# Reshaping a nanobody against a LuxR-type domain

The target is an HTH luxR-type domain-containing protein from Streptosporangiaceae.

Target sequence: MSFSEVVARSEVARSEVVRKELDIERAGLTDDELLLLAELAKGVTVDRVGRRLDVSGRTVRRRLRGICDRIGVATAIEAVAWAARRRLI

Starting nanobody, numbered sequentially along the chain like the target: EVQLVESGGGLVQPGGSLRLSCAASGRTFSIHTVGWFRQAPGQEREFVALISWSGSITDYSDSAKGRFTISRDNAKNTVYLQMNSLKPEDTGVYFCAAERRSPGIKDYWGQGTQVTVSS

Backbone model:
């Protein structure tokens, strides 16, 4: 049984409220998107991030644009700062 | 990859206290929601407490409220469960878990630590 399934059995209405609060805290970003930002925060190149995540540099750039659009920032450094300020990375 | 190891379980008298630790090996443990769960023999695993990756959101089962406190130290990749006023009903194997928020990916689960509350 998954983490979420065990939590949901406690009380349906309460687990929905807590789940919504958890989602808002991370702005809906996935674990992979947060890992991408955490790797960039180390100051490594996009291509090196790609190698660490086993995806192309083009894929990293595409995902980064999507993250930036979703959280409302223009640049990678702004996205990293946004995530760091929220303690997501 | 994140691996979770629980510690701090043991035998304690009713009314006693224990502090459980969930230590993670891995660099991004702090991005996970972490929970404590317990399972008594013949019972389903049940939720005890959870904490968000920033620590700002916590939740507790009705049986844990007022007696247990979850906390985390992200610099040490460790989550704690302080258990006070323990009762025999708290007996079981305690597991920590880190929720994965990626489609098709299983959550991380520890192996568990035994807590026995008995006179």
């Amino acid at each position: 049984m998954s983490f979420s399934e065990v939590v949901a059995r406690s009380e349906v209405a309460r687990s929905e409220v807590v789940r919504k609060e958890l989602d808002i805290e991370r702005a809906g970003l996935t674990d992979d998107e947060l890992l991408l930002l955490a790797e960039l925060a180390k100051g490594v190149t996009v291509d090196r991030v790609g190698r660490r995540l086993d995806v192309s540099g083009r894929t990293v750039r595409r995902r980064l644009r999507g993250i930036c659009d979703r959280i409302g920032v223009a640049t990678a450094i702004e996205a990293v700062a946004w995530a760091a300020r929220r303690r997501l990375i | 990859e994140v691996q979770l190891v629980e510690s701090g379980g043991g035998l304690v008298q009713p009314g006693g206290s224990l502090r459980l630790s969930c230590a993670a090996s891995g660099r991004t443990f702090s991005i996970h929601t972490v929970g404590w769960f317990r399972q008594a023999p013949g019972q389903e695993r049940e939720f005890v407490a959870l904490i968000s990756w920033s620590g700002s959101i916590t939740d507790y089962s009705d049986s844990a409220k007022g007696r247990f406190t979850i906390s985390r130290d992200n610099a040490k990749n460790t989550v704690y469960l302080q258990m006070n006023s323990l009762k025999p009903e708290d007996t079981g194997v305690y597991f920590c878990a880190a929720e994965r928020r990626s489609p098709g990916i299983k959550d991380y689960w520890g192996q568990g630590t035994q807590v026995t509350v008995s006179s």

Every structure and outcome here comes from computational prediction of the interface, not from measurement.

## The CDR1 loop and the target's L34

What does I31Y, in the binder's CDR1, do on its own? The mutant scores below the starting design, which remains the reference, the best design so far and the base for each new mutant. The binder's I31 rests against the target's L34. With tyrosine there is no reliably placed complex, so contacts cannot explain the drop.

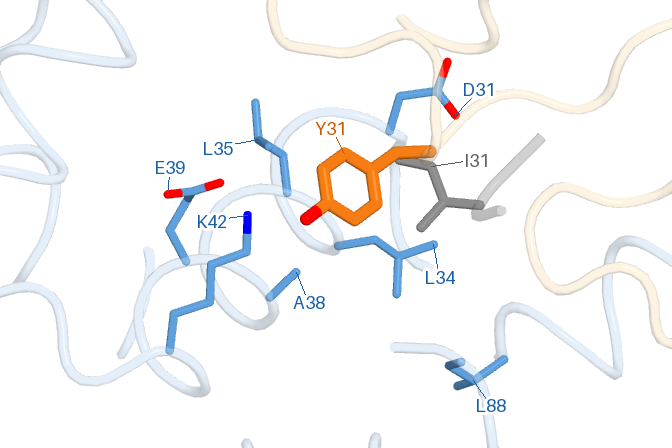
I31Y near the target's D31, L34, L35 and A38, with the old side chain in gray, the new one in orange and target residues in blue. Only one of the repeated predictions is pictured each time, with dashes for its possible hydrogen bonds; a bond that most other predictions lack is treated as absent in the text.

What if I31Y comes with its neighbor H32S and with D107S in CDR3? Computed binding goes down. In the reference, the binder's H32 only grazes the target's D31, while its D107 lies against the target's F3 and hydrogen bonds to that residue's backbone. The mutant's placement is uncertain, and no single substitution can be blamed.

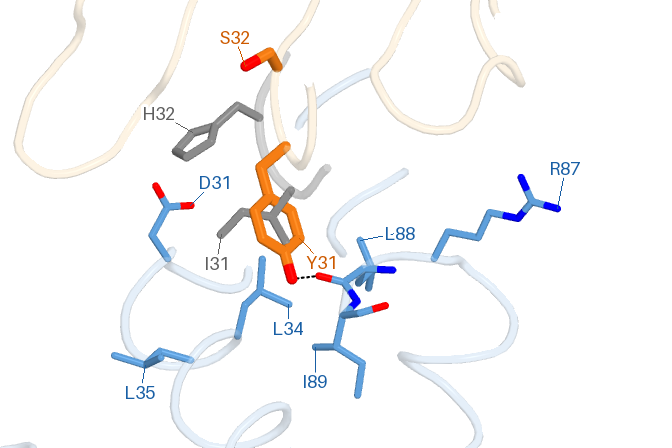
I31Y and H32S beside the target's D31, L34, L35 and L88.

And if I31Y and H32S come with D59M in CDR2? This mutant is predicted to bind better, and all three substitutions enter the reference. Where isoleucine reached only the target's L34, Y31 spreads across D31, L34, L35 and A38 and hydrogen bonds to the backbone of L88. The binder's S32 forms a hydrogen bond with the target's D31, and M59 adds the target's E11 to the existing contacts with R14 and V18.

CDR3 also engages the target's D32, through R100 and S102. Broader coverage of nonpolar surface plausibly helps, but I31Y alone was unfavorable, so the credit belongs to the combination.

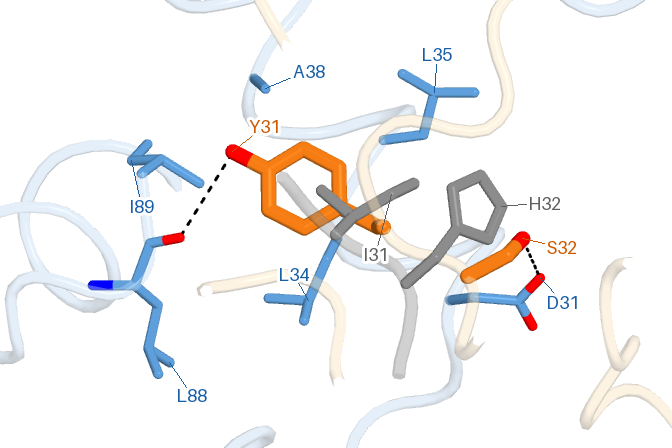
I31Y and H32S with the target's D31, L34, L35, A38 and L88.

## CDR2 and the target's C-terminus

How does S54R in CDR2 fare? It scores above the reference and is carried forward. Serine hydrogen bonded to the target's E25. Arginine lies along that glutamate and reaches the backbone of the target's R87 with a hydrogen bond, while the binder's W53 gains contact with the target's R26. The longer side chain seems useful for spanning the gap between helix and tail.

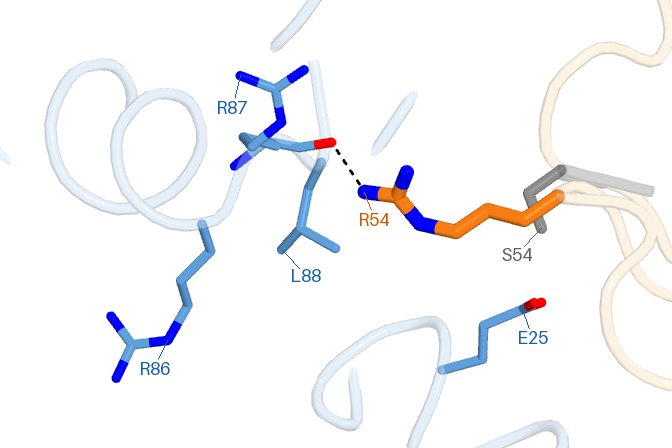
S54R among the target's E25, R86, R87 and L88.

## Around the target's F3

What happens with T33P, at the end of CDR1? The mutant is a poorer predicted binder. Threonine touches both F3 and L22 on the target, whereas proline keeps only L22. The missing F3 contact may be the cost, though proline also restricts the backbone and removes its amide hydrogen.

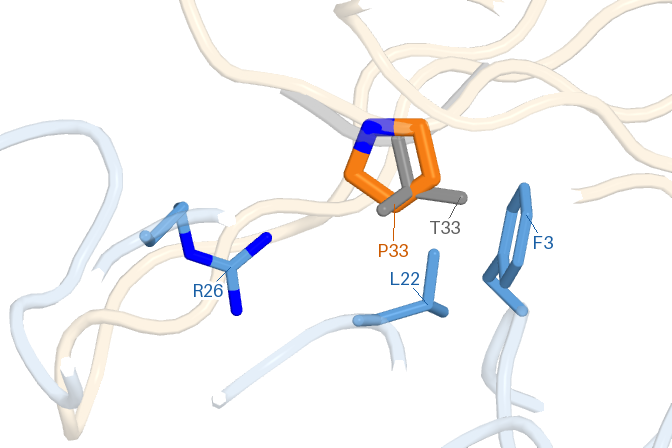
T33P next to the target's F3, L22 and R26.

Does D107N in CDR3 make a difference? Computed binding falls sharply. Asparagine preserves both the contact and the backbone hydrogen bond with the target's F3, and even adds S2, so the local contacts do not explain the result. Farther away, the target's D31 loses its hydrogen bond to the binder's S32 and its salt bridge to R100, although other contacts form. The aspartate's charge may help hold the loops in position.

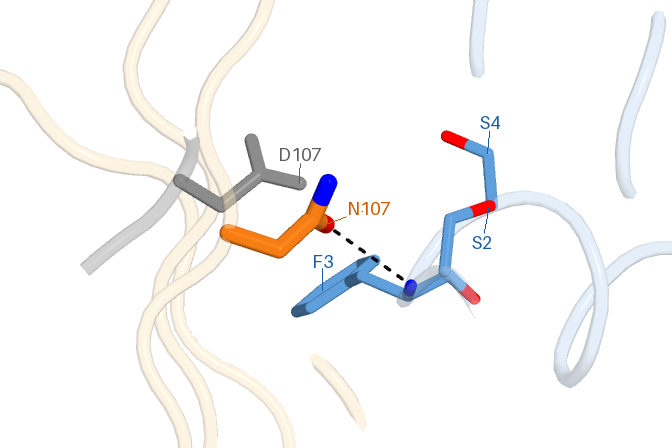
D107N alongside the target's S2, F3 and S4.

## The loops facing the target's D31 and E25

What about Y31E in CDR1? It is predicted to bind far worse, and no dependable arrangement of the complex emerges. The reference tyrosine covers the target's L34, L35 and A38, next to the acidic D31. Glutamate would put a negative charge on a largely nonpolar patch beside another negative charge, a likely mismatch.

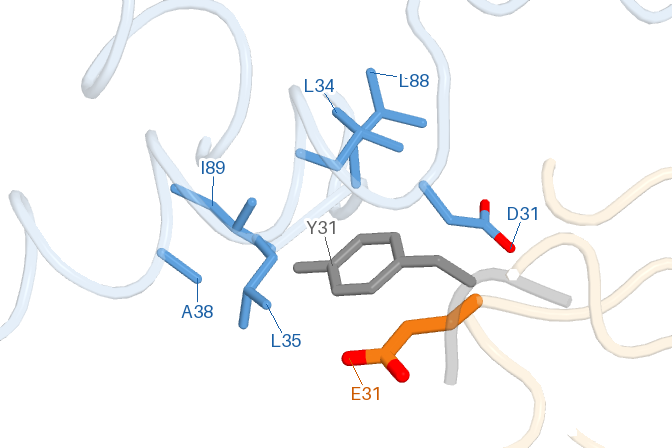
Y31E with the target's D31, L34, L35 and A38.

How do Y31V and S32Y in CDR1 combine with R100K in CDR3? Together they score far below the reference. Valine retains the target's L34 and L35 and gains a backbone hydrogen bond to R26, but gives up D31, A38 and the bond to L88. The binder's Y32 leans on the target's D31 without serine's hydrogen bond. K100 keeps both salt bridges, to the target's D31 and D32, which casts suspicion on the CDR1 changes without isolating them.

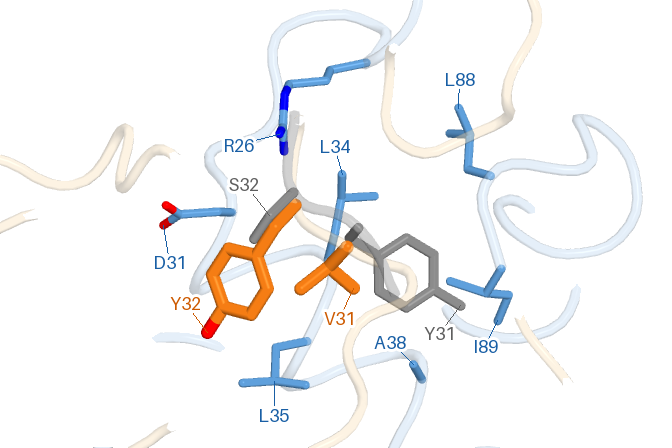
Y31V and S32Y near the target's R26, D31, L34 and L35.

What comes of T33I, R54G and R100Y, one in each CDR? The result is a much poorer predicted binder, with no trustworthy placement on the target. Glycine cannot reproduce R54's reach to the target's R87, and tyrosine cannot make R100's salt bridges. Isoleucine also adds bulk where T33 meets the target's F3 and L22. Any of these could contribute.

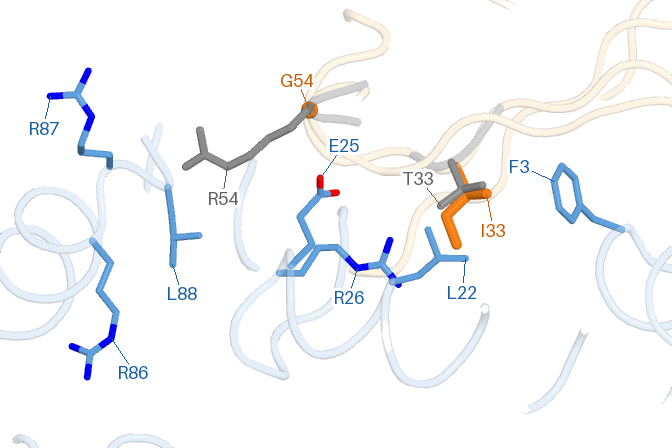
T33I and R54G, laid onto the reference's pose, with the target's F3, L22, E25 and R87.

## Along CDR3

What does A97I do at the base of CDR3? Computed binding drops. Both alanine and isoleucine touch the target's F3, but the mutant loses the contact between F3 and the binder's W109. The binder's S32 also loses its hydrogen bond to the target's D31. A branched side chain may crowd a site that alanine already fills well enough.

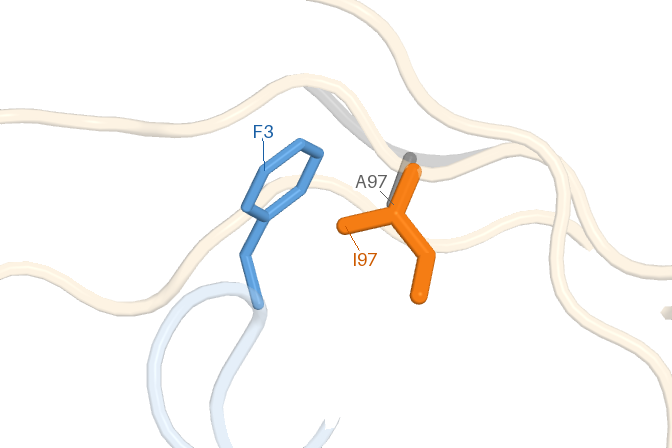
A97I beside the target's F3.

How does E99L, two residues along, compare? It scores far below the reference. The binder's E99 both lies against the target's F3 and hydrogen bonds to S4. Leucine's side chain cannot make that bond, a possible explanation, although the mutant complex is too uncertain to inspect.

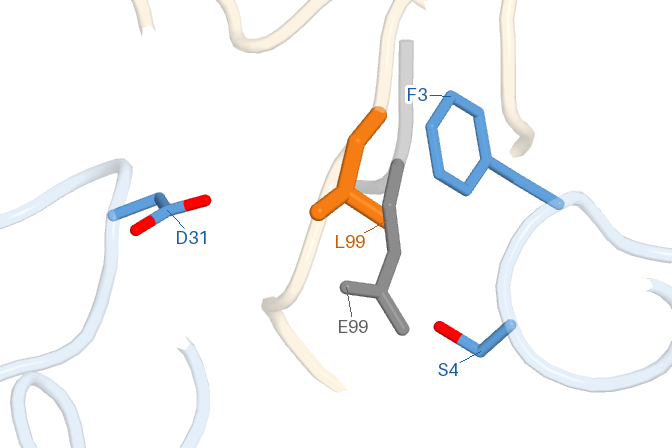
E99L near the target's F3, S4 and D31.

Back at the base of the loop, what about A97F? This mutant is predicted to bind much worse. Phenylalanine still meets the target's F3, but the binder's framework residue F37 loses both F3 and V7 on the target. Taken with A97I, this suggests that extra bulk at position 97 keeps neighboring binder residues off the target's N-terminal helix.

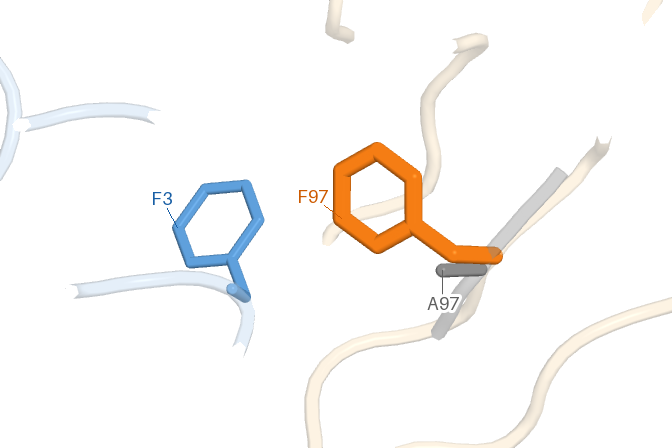
A97F beside the target's F3.

Does I105Y, farther along CDR3, change the picture? It makes a poorer predicted binder. Isoleucine only brushes the target's D32, and tyrosine finds no consistent partner. Contacts around the target's R26 and C-terminus shift, with gains as well as a loss, and offer no clear reason for the decline.

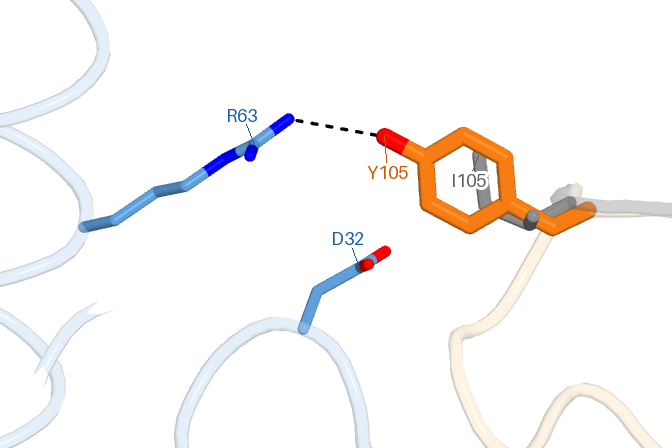
I105Y with the target's D32 and R63.

## Across the CDR2 face

What is the effect of R54D in CDR2? Computed binding goes down steeply, and the nanobody has no well-defined position. Aspartate is probably too short to copy arginine's bond to the backbone of the target's R87, and it would bring a negative charge close to E25. That fits the order seen here in single substitutions: arginine, then neutral serine, then aspartate.

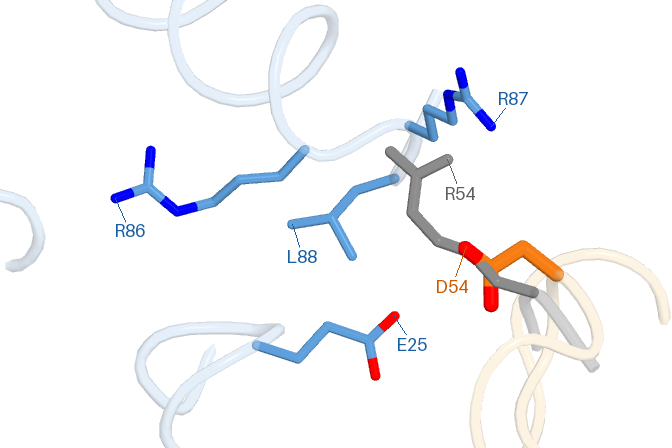
R54D among the target's E25, R86, R87 and L88.

What if S52P and S56R in CDR2 accompany I105L in CDR3? The mutant scores far below the reference. Both binder serines hydrogen bond to the target's E25, whereas I105 hardly meets the target. Proline removes one donor and arginine replaces the other with a much longer group. Disruption around E25 is plausible, but with three changes and no reliable complex it remains a guess.

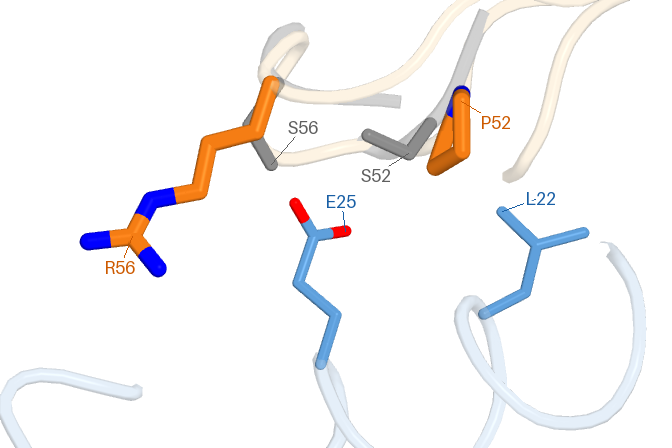
S52P and S56R, laid onto the reference's pose, near the target's L22 and E25.

How does M59W, at the end of CDR2, turn out? It is predicted to bind worse. Tryptophan keeps methionine's contacts with the target's V7, E11, R14 and V18 and adds S15, but the binder's W53 loses a hydrogen bond to the target's E25. The rigid ring may shift the loop enough to outweigh the extra surface it covers.

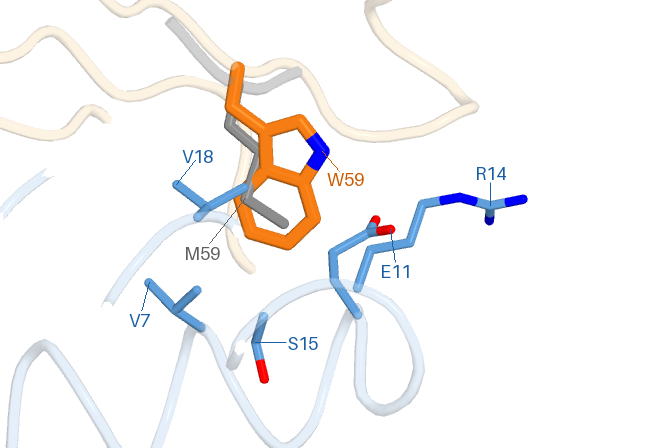
M59W with the target's V7, E11, R14, S15 and V18.

Where do Y31T in CDR1 and R54S and M59D in CDR2 leave the design? It becomes a far poorer predicted binder, with no dependable complex to examine. Positions 54 and 59 return to their starting residues, and threonine is presumably too small to span the target from D31 to L88 as tyrosine does. The earlier S54R result suggests that losing arginine accounts for part of the fall.

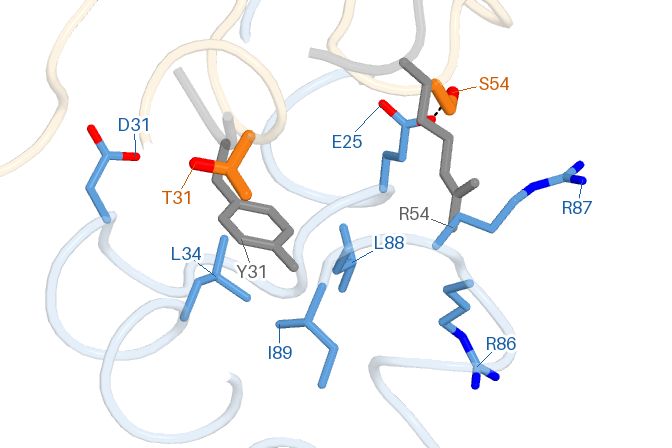
Y31T and R54S near the target's E25, D31, L34, R87 and L88.

What does L50Y do at the start of CDR2? Computed binding falls a long way. Leucine touches the target's F3 and V7, and tyrosine extends this to V18 and L22. However, the binder's T33 loses the target's L22, and its R101 loses both contact with T30 and a backbone hydrogen bond to D31 on the target. The larger ring appears to gain its contacts at the other loops' expense.

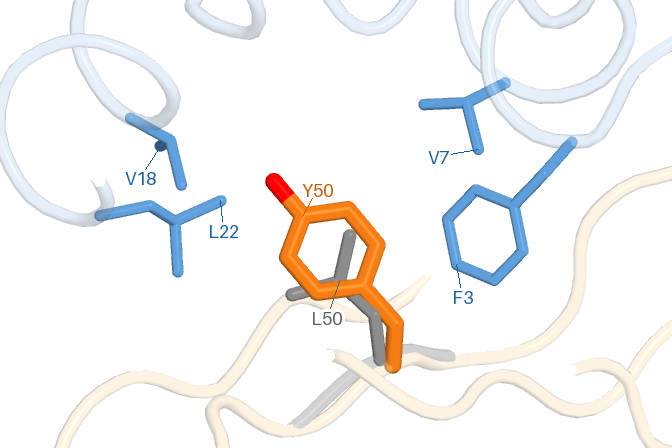
L50Y among the target's F3, V7, V18 and L22.

And what of W53Y, in the middle of CDR2? The mutant scores above the reference and replaces it. Tryptophan lay against the target's E25, R26 and L88 and hydrogen bonded to E25. Tyrosine stays against E25 and R26, reaches L34, and bonds instead to the backbone of L88.

CDR1 adjusts too. The binder's Y31 gives up its own bond to L88 and touches the target's I89, T28 meets the target's L35, and R27 bonds to the backbone of the target's L53. The smaller, hydroxyl-tipped ring may let the two loops settle together more comfortably.

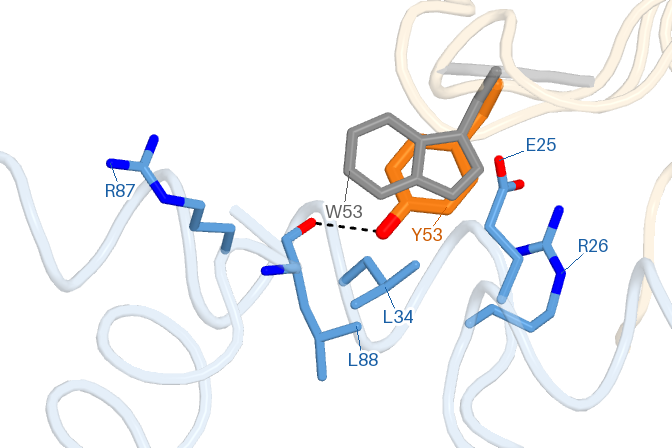
W53Y with the target's E25, R26, L34, R87 and L88.

## The whole interface

The best design carries I31Y, H32S, W53Y, S54R and D59M. It is predicted to bind far better than the starting nanobody, and its interface is modelled with confidence.

Final sequence: EVQLVESGGGLVQPGGSLRLSCAASGRTFSYSTVGWFRQAPGQEREFVALISYRGSITMYSDSAKGRFTISRDNAKNTVYLQMNSLKPEDTGVYFCAAERRSPGIKDYWGQGTQVTVSS

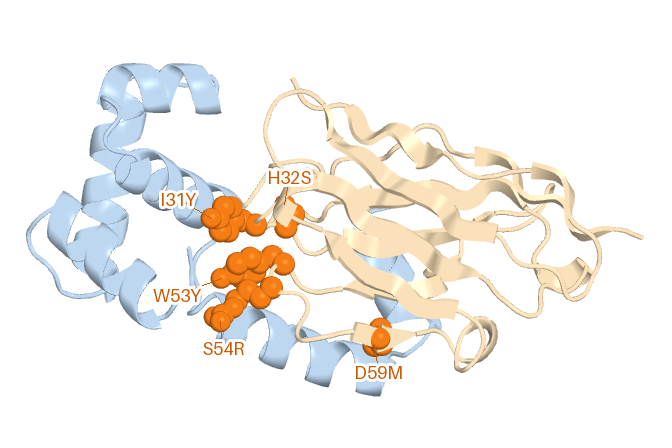
The final complex, with the target in pale blue, the binder in pale orange and the side chains that differ from the start as orange spheres.

Around the target's F3 and V7, the predictions favor a close fit from the binder's T33, F37, L50, A97 and W109. Position 97 does best small and position 50 as leucine, with the acidic E99 and D107 supplying hydrogen bonds nearby. Toward the target's R14 and V18, flexible methionine at binder position 59 is preferred to tryptophan.

At the target's L34, L35 and C-terminal tail, they favor tyrosines at binder positions 31 and 53, with the caveat that Y31 arrived successfully only alongside S32 and M59. The target's acidic residues are best met by hydrogen bond donors and positive charges: the binder's S52, S56 and long R54 around E25, and its S32, R100 and S102 at D31 and D32.

The predictions argue against acidic side chains at binder positions 31 and 54, proline at 33, removing the charge at 99 or 107, and added bulk at 50, 97 or 105. A larger side chain can touch more of this target and still lower computed binding, so each substitution is best judged together with what its neighbors gain or lose.